Scientist: A phenylalanine sits on a helix of our target, the protein component of ribonuclease P from Bacteroidales, beside a strip of lysines and arginines. A helical minibinder is modelled against that surface.

The target sequence is: MPEKENQYTLCKEERLYAEKRIEALFAGGSSFIAYPLRVVYITRECNLEDGLPTVSILTSVSKKRFKRAVKRNRVKRLIREAYRLNKNEFIEFAAQSGKSFDIAFLYLKSELPTYSEIEKAVLKTINTLNGKNQLESKSENNS

The starting binder is: FDRLVDLIEELMDENGGYDEEIYDYLQRQIDYAEYLRDEAEESDDPEEAAELIEKAYERLIEALERLLESIIRRANQ

Modelled complex:
């Protein structure tokens, strides 16, 4: 079925730029588990040319998990859908931190998930990031 | 490709007790290589696909080299 929403692919130049960001994400990113997802993320200082902090995601499902591309693509779609429906919480977090985020969601199971299972993991991702910020704030003396 | 990933993961398991930082780094490189292979399979451009696969192998080879260096360093201590 044709996609009604613009599911545009990146042009070649945008892919090369994105490849450098993705390489940096995996080379120096921080990771944690929000089962059934492994989350790798990195922050970037807000680019003055762009103005506002952004959040970008990628999804990956290893061929080790599913040999059939149809299943891998189904899991990727579920992750992207869960992110899309909860995107505002991610964007608000980035704005509060003053930094842009690149986030990779990596699927850890060899069984197809439910949407609810994925959505819980995506929400746990932002809760975990918020918890890290709150711990840093608590290093100050209590008044 | 799969056989190289399996080799790296087997060596990581057999030589457990590594610094958590090194283990996490190796896992991230495997994750990246799997991502690149996935992108190559989705590409309609044979040259792009070949570049992505080549880069994926490069990441795995670098991970293996780092792992072997770690093993040798521990053995020399």
């Amino acid at each position: 079925m044709p996609e009604k929403e613009n599911q545009y692919t990146l042009c070649k130049e945008e892919r090369l730029y994105a490849e450098k960001r993705i390489e940096a994400l995996f080379a120096g990113g921080s990771s944690f588990i929000a089962y059934p997802l492994r989350v790798v993320y990195i922050t970037r200082e807000c680019n003055l040319e762009d103005g506002l902090p952004t959040v970008s995601i990628l999804t990956s499902v290893s061929k080790k998990r599913f040999k059939r591309a149809v299943k891998r693509n189904r899991v990727k779609r579920l992750i992207r859908e869960a992110y899309r429906l909860n995107k505002n919480e991610f964007i608000e977090f980035a704005a509060q931190s003053g930094k842009s985020f690149d986030i990779a969601f990596l699927y850890l199971k060899s069984e197809l998930p439910t949407y609810s299972e994925i959505e819980k993991a995506v929400l746990k991702t932002i809760n975990t990031l918020n918890g890290k910020n709150q711990l840093e704030s608590k290093s100050e003396n209590n008044s | 490709f799969d056989r190289l990933v399996d080799l790296i993961e087997e060596l990581m398991d057999e030589n457990g007790g590594y610094d958590e930082e090194i283990y996490d780094y190796l896992q991230r490189q495997i994750d990246y290589a799997e991502y690149l292979r996935d992108e190559a399979e989705e590409s309609d451009d044979p040259e792009e696909a070949a570049e992505l696969i080549e880069k994926a192998y490069e990441r795995l080879i670098e991970a293996l080299e780092r792992l072997l260096e770690s093993i040798i360093r521990r053995a020399n201590q």

Colleague: That phenylalanine is the target's F26, and the binder's second helix runs across it. Every structure here is computed, and each sequence change is judged by how a prediction model scores the interface, with nothing measured.

Scientist: The first trial makes two swaps on that helix, D31Q and R37L. D31 touches target F26 and L106 and pairs with target R38, while R37 lies against target K63. What happens?

Colleague: The design is about as likely to bind, by the model, so we keep the start. Q31 hydrogen-bonds to target R38 and still touches L106, while L37 has no lasting contact. Giving up a salt bridge may offset removing a repulsion.

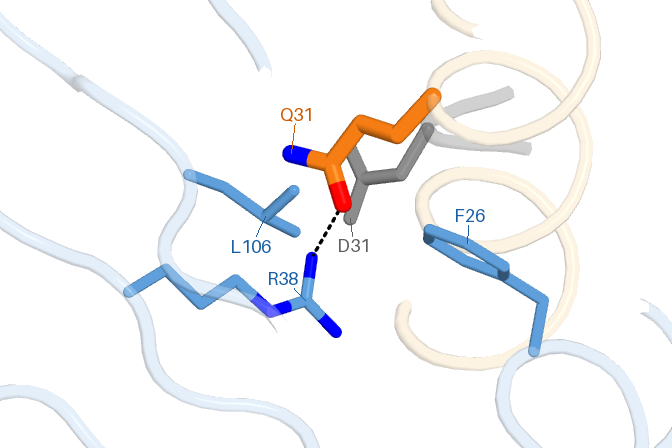
D31Q near target F26, R38 and L106, with the old side chain gray, the new one orange and target residues blue. Only one of the repeated predictions is pictured each time, with dashes for its possible hydrogen bonds; the discussion ignores those that don't recur across predictions.

Scientist: What about E9Y with Y32R? E9, on the first helix, forms a salt bridge with target K64. Y32, on the second, rests on target I22, E23 and F26.

Colleague: That variant is predicted to bind far more weakly, and the model cannot place it reliably. Arginine probably suits that largely nonpolar patch poorly, but the lost salt bridge could also contribute.

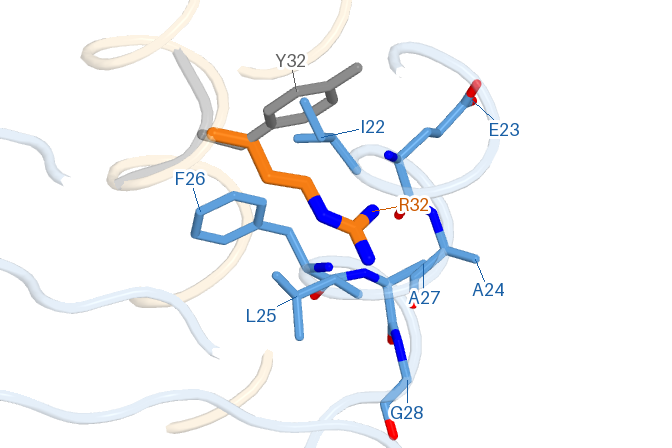
Y32R, laid onto the earlier pose, near target I22, E23 and F26.

Scientist: Suppose that tyrosine changes through Y32L, alongside E48K. E48, on the third helix, pairs with target R15.

Colleague: The result is inferior by the score, with no dependable binding arrangement. Leucine may cover less of the patch than a ring does, and lysine could repel target R15. We can't separate the two.

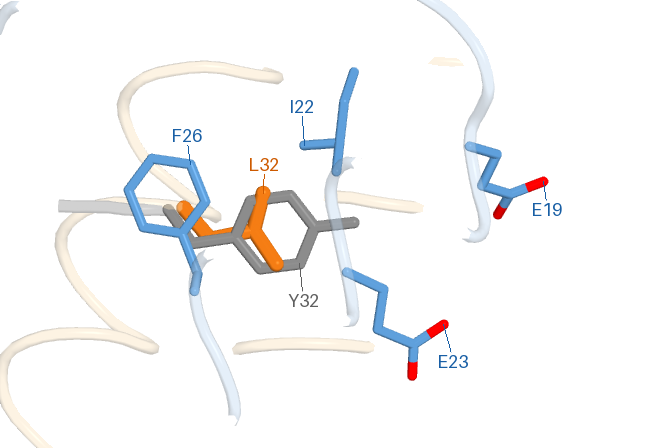
Y32L near target E19, I22, E23 and F26.

Scientist: And V5I, on the first helix, where the valine has no regular contact with the target?

Colleague: Predicted binding is essentially unchanged. Isoleucine doesn't engage the target either, so the start remains the best design so far.

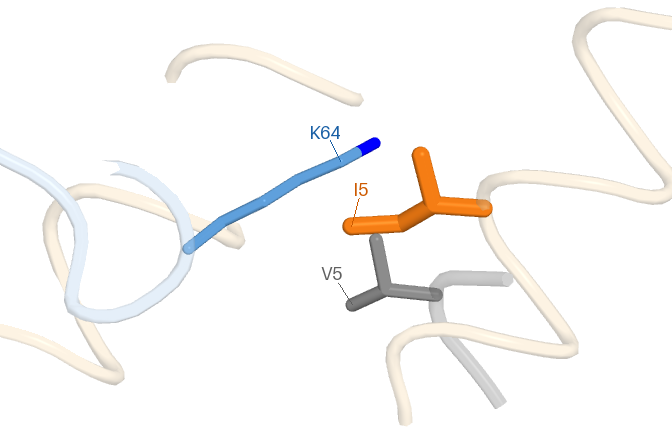
V5I shown with target K64.

Scientist: Next come R28E and L52M. R28, on the second helix, lies on target F26 and hydrogen-bonds to the backbone of F26 and A27. L52, on the third, only grazes target E19.

Colleague: This is expected to be a much weaker binder, and its position is uncertain. Arginine can donate hydrogen bonds to backbone carbonyls and glutamate cannot, which makes R28E the likelier cause, though it isn't isolated here.

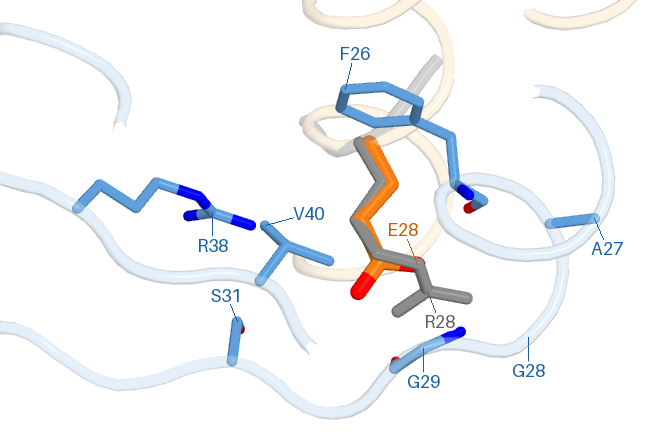
R28E, laid onto the earlier pose, near target F26, A27 and G29.

Scientist: Y35, midway along the second helix, sits against target I22 and L58. What does Y35W do?

Colleague: It comes out about level by the score and isn't kept. Tryptophan touches the same residues, so there seems to be room for a larger ring but no reward for it.

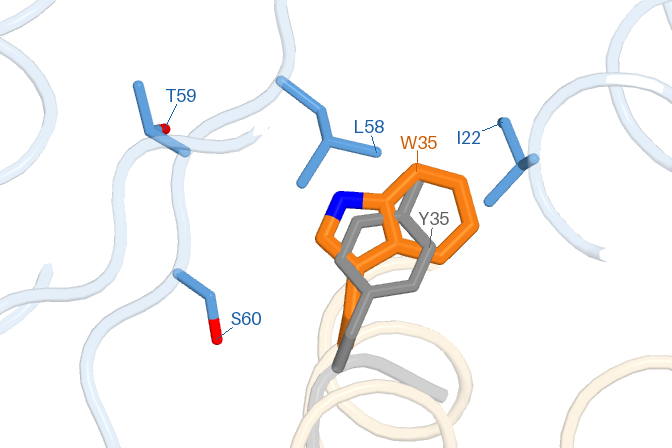
Y35W near target I22, L58 and S60.

Scientist: How about R37E alone? The arginine is next to the like charge of target K63.

Colleague: That design is predicted to bind more tightly and becomes the best design so far. E37 forms a salt bridge with target K63, so a repulsion has probably become an attraction. The earlier leucine offered no such pairing.

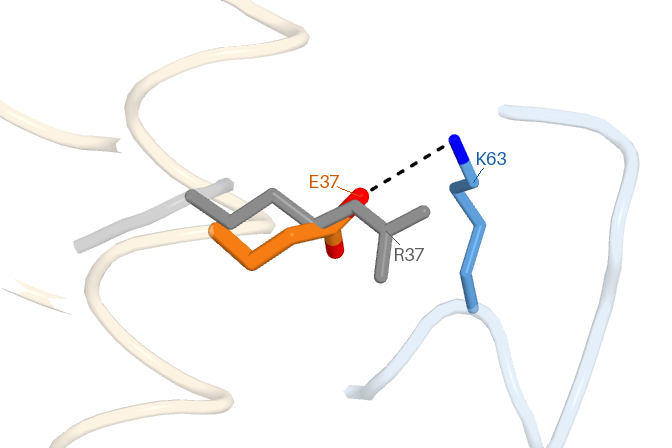
R37E beside target K63.

Scientist: With E37 in place, what of Y35I? The tyrosine now contacts target S60 as well as I22 and L58.

Colleague: It is far less likely to bind, by the model, which finds no convincing placement. Isoleucine is hydrophobic but short and branched, and presumably cannot span the space that tyrosine or tryptophan fills.

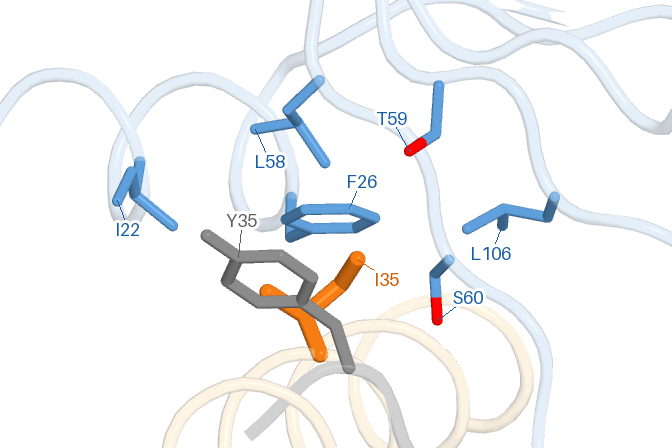
Y35I near target I22, L58 and S60.

Scientist: Further along that helix come D38E and E41D. The binder's D38 pairs with target R72 and K76, and E41 with target K63 and R72.

Colleague: The pair is superior by the score, and both swaps join E37 in the best design so far. The salt bridges at both positions persist, while E38 now also lies against target R72 and D41 against target K63. Binder E34 gains contact with target K64, although E37 loses its salt bridge. The new lengths may fit the basic strip better, but neither swap can be credited alone.

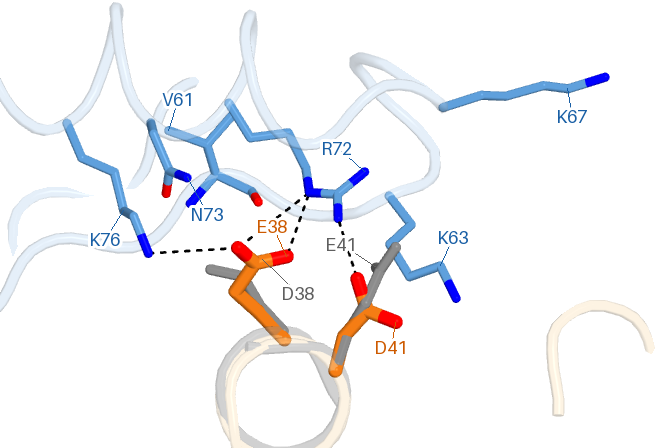
D38E and E41D near target K63, R72 and K76.

Scientist: What does R28E do by itself? Here the arginine hydrogen-bonds to the backbone of target F26, A27 and G29, and touches target G29 and V40.

Colleague: The variant is predicted to bind much more weakly, with no trustworthy pose. So this swap is damaging without L52M. Even on this basic target, an acid seems unsuited to facing the carbonyls at a helix end.

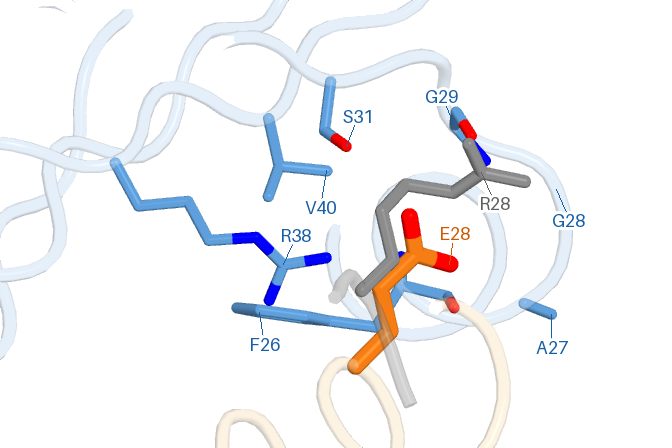
R28E near target F26, A27, G29 and V40.

Scientist: Take D31G with Y35F. D31 still contacts target F26, R38 and L106, and Y35 contacts target I22, L58 and S60.

Colleague: We expect a weaker binder. F35 keeps the tyrosine's contacts, but G31 merely brushes the target and cannot pair with its R38. Binder E34 loses target K64, while E38 gains a hydrogen bond to the backbone of target V61. Glycine, which also destabilizes helices, is my suspect, though the missing tyrosine hydroxyl could matter.

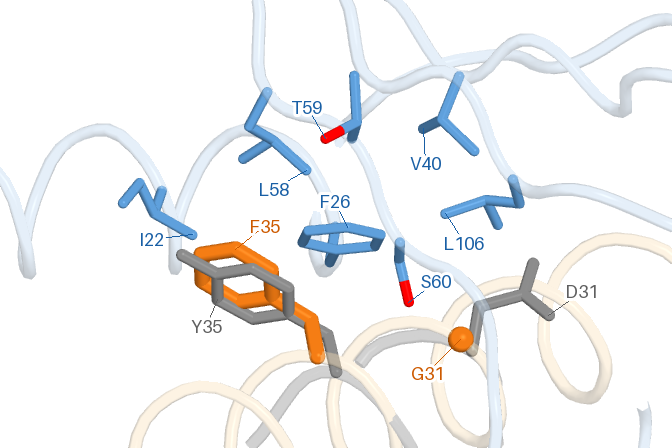
Y35F and D31G near target I22, F26, L58 and L106.

Scientist: And Y35N with E42G? That changes the same tyrosine and a glutamate that pairs with target K76.

Colleague: The design is far inferior by the score, and no clear complex emerges. A small polar residue probably leaves target I22 and L58 uncovered, and glycine removes a salt bridge, so either could contribute.

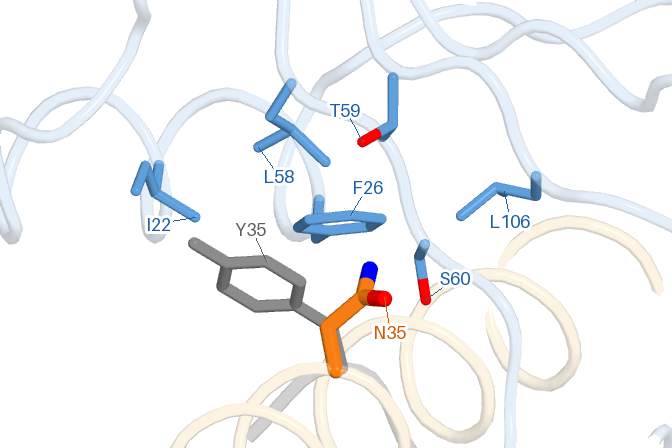
Y35N, laid onto the earlier pose, near target I22, L58 and S60.

Scientist: What if D31Y puts a ring where the aspartate meets target F26, R38 and L106?

Colleague: It is less likely to bind, by the model. Y31 touches the same residues and hydrogen-bonds to target R38, but the salt bridge is gone. Binder E37 regains its pairing, while Q27 loses target R38, R28 loses target V40 and E34 no longer rests on target K64. The bulk may displace its neighbours, since the slimmer glutamine was tolerated in its trial.

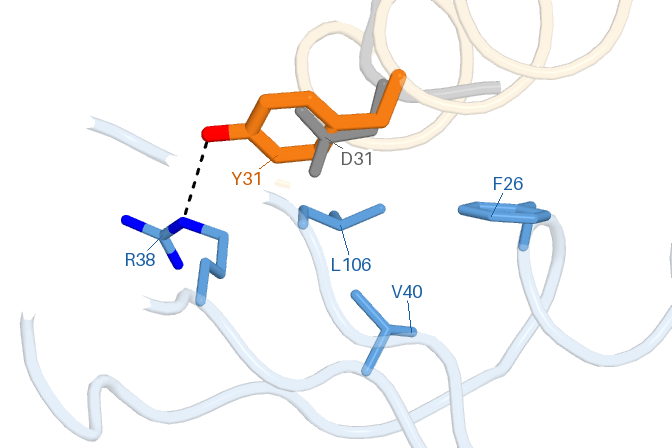
D31Y near target F26, R38, V40 and L106.

Scientist: E34 lies against the target loop at S62 and K64, forming a salt bridge with the lysine. How does E34L fare?

Colleague: Binding is predicted to be much the same, so the swap isn't carried forward. L34 keeps target S62 and lets go of K64, suggesting that this salt bridge is dispensable.

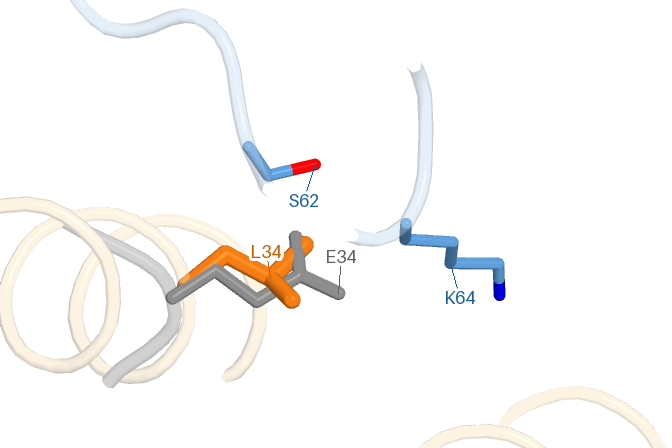
E34L near target S62 and K64.

Scientist: And E38F, replacing the binder glutamate that pairs with target R72 and K76?

Colleague: That is expected to be a far weaker binder. The ring lies against both residues but cannot balance their charges. Binder D24 and E37 gain salt bridges, while E34 loses target K64 and D41 no longer presses on target K63. Charge pairing at this spot appears to matter more than simple contact.

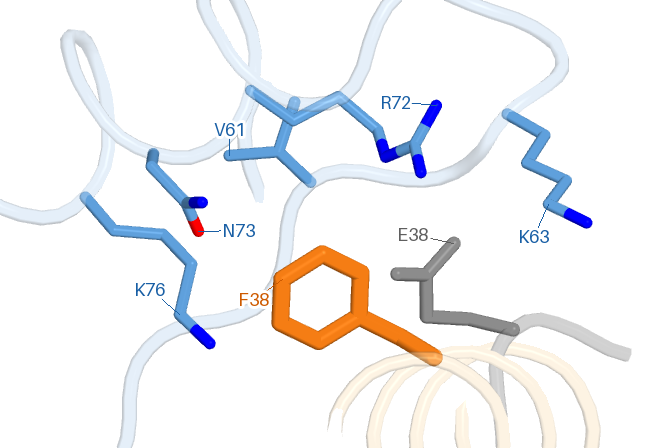
E38F near target R72, N73 and K76.

Scientist: Y35I now comes up with E38 and D41 present, again replacing the ring on target I22, L58 and S60. What's the prediction?

Colleague: Much weaker binding, though this time there is a pose to read. I35 touches target F26 and S60 but misses I22 and L58. Nearby polar contacts reshuffle, with binder D24 and E37 gaining salt bridges and E34 losing one. That supports the idea that isoleucine lacks the reach.

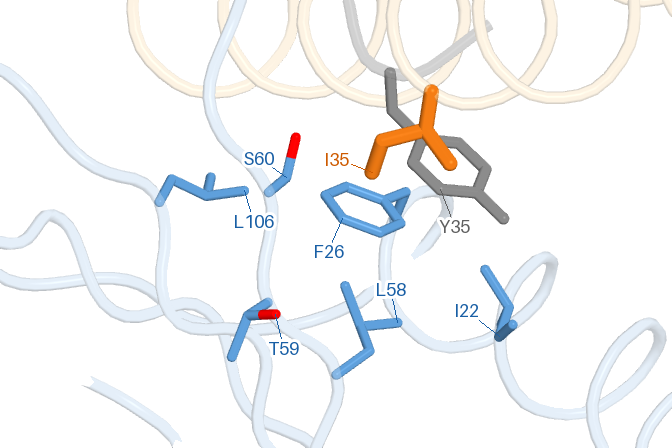
Y35I near target I22, F26, L58 and S60.

Scientist: Then D24Y with Y35S? D24, early in the second helix, hydrogen-bonds to target S31, and Y35 has its usual partners.

Colleague: The variant is much less likely to bind, by the model, and has no settled placement. Serine fits the pattern of smaller residues faring badly at binder position 35, so we learn little about D24Y itself.

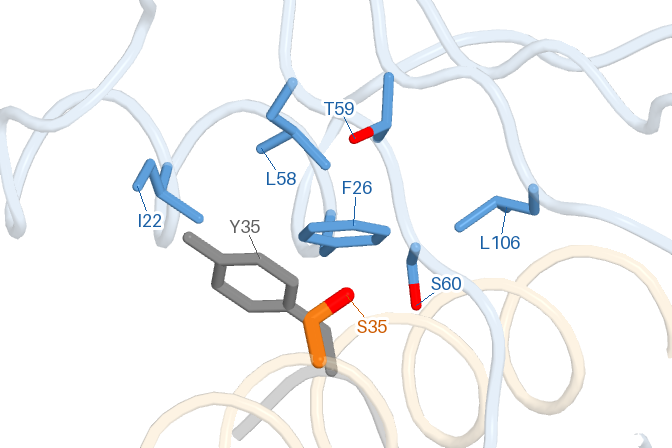
Y35S, laid onto the earlier pose, near target I22, L58 and S60.

Scientist: Consider Y32F with D41K. Y32 covers target I22, E23 and F26, and D41 pairs with target K63 and R72.

Colleague: It is greatly inferior by the score, without a reliable pose. Lysine would face positive charges, a plausible cause. Phenylalanine removes only a hydroxyl, but its own effect stays unknown.

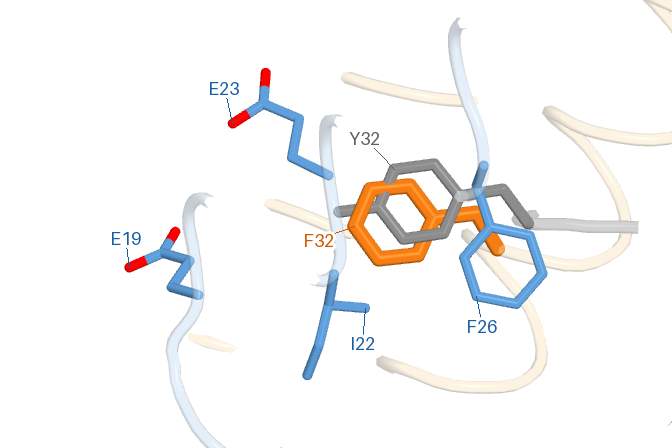
Y32F near target E19, I22, E23 and F26.

Scientist: What about Y18M and E34Q? Y18 sits in a binder loop without persistent target contact, and E34 meets target S62 and K64.

Colleague: This design is predicted to bind more tightly, and both swaps are kept. M18 stays clear of the target, and Q34 retains only target S62. Binder D6 now pairs with target K64, and E38 hydrogen-bonds to the backbone of target V61. Those shifts may help, but the contacts don't reveal which swap is responsible.

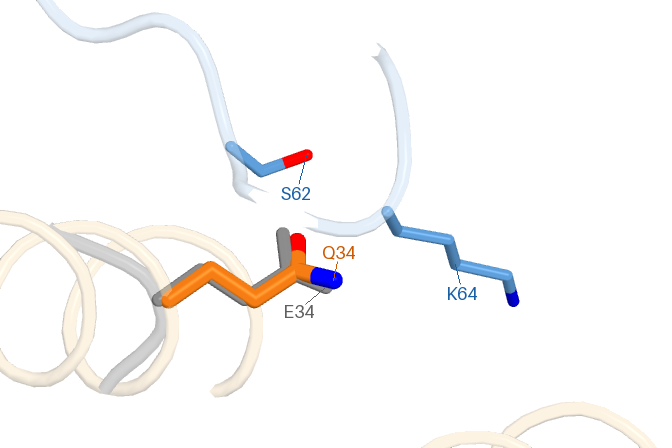
E34Q near target S62 and K64.

Scientist: Which design is best overall?

Colleague: That last one, carrying Y18M, E34Q, R37E, D38E and E41D. It is expected to be a much stronger binder than the start, and its interface is modelled with confidence.

Its sequence is: FDRLVDLIEELMDENGGMDEEIYDYLQRQIDYAQYLEEEADESDDPEEAAELIEKAYERLIEALERLLESIIRRANQ

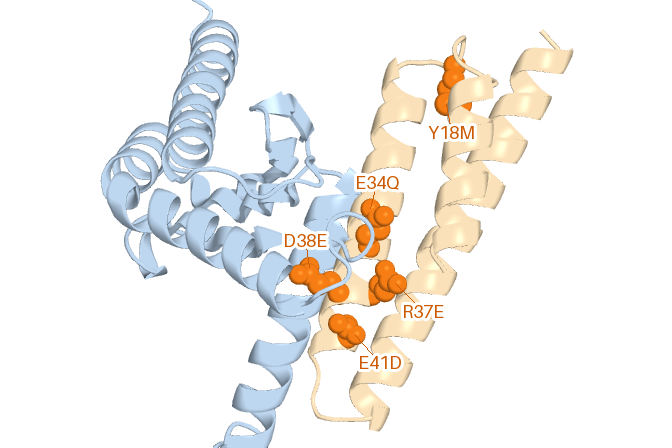
The final complex, with the target pale blue, the binder pale orange and side chains that differ from the start as orange spheres.

Scientist: So what does this target want from a binder?

Colleague: The predictions favor a helix that covers the nonpolar patch and lines the basic strip with acids. Binder position 35 needs a large aromatic ring reaching target I22 and L58, and R28 supplies hydrogen bonds to the backbone around target F26. Y32 is worth keeping on that patch, though it was never changed alone. A compact polar residue suits position 31, with aspartate pairing with target R38.

Acids at binder positions 37, 38, 41 and 42 complement target K63, R72 and K76, while position 34 does without a charge. The predictions argue against an acid at 28, a small or branched residue at 35, a ring at 31 or 38, and positive charges facing the basic strip.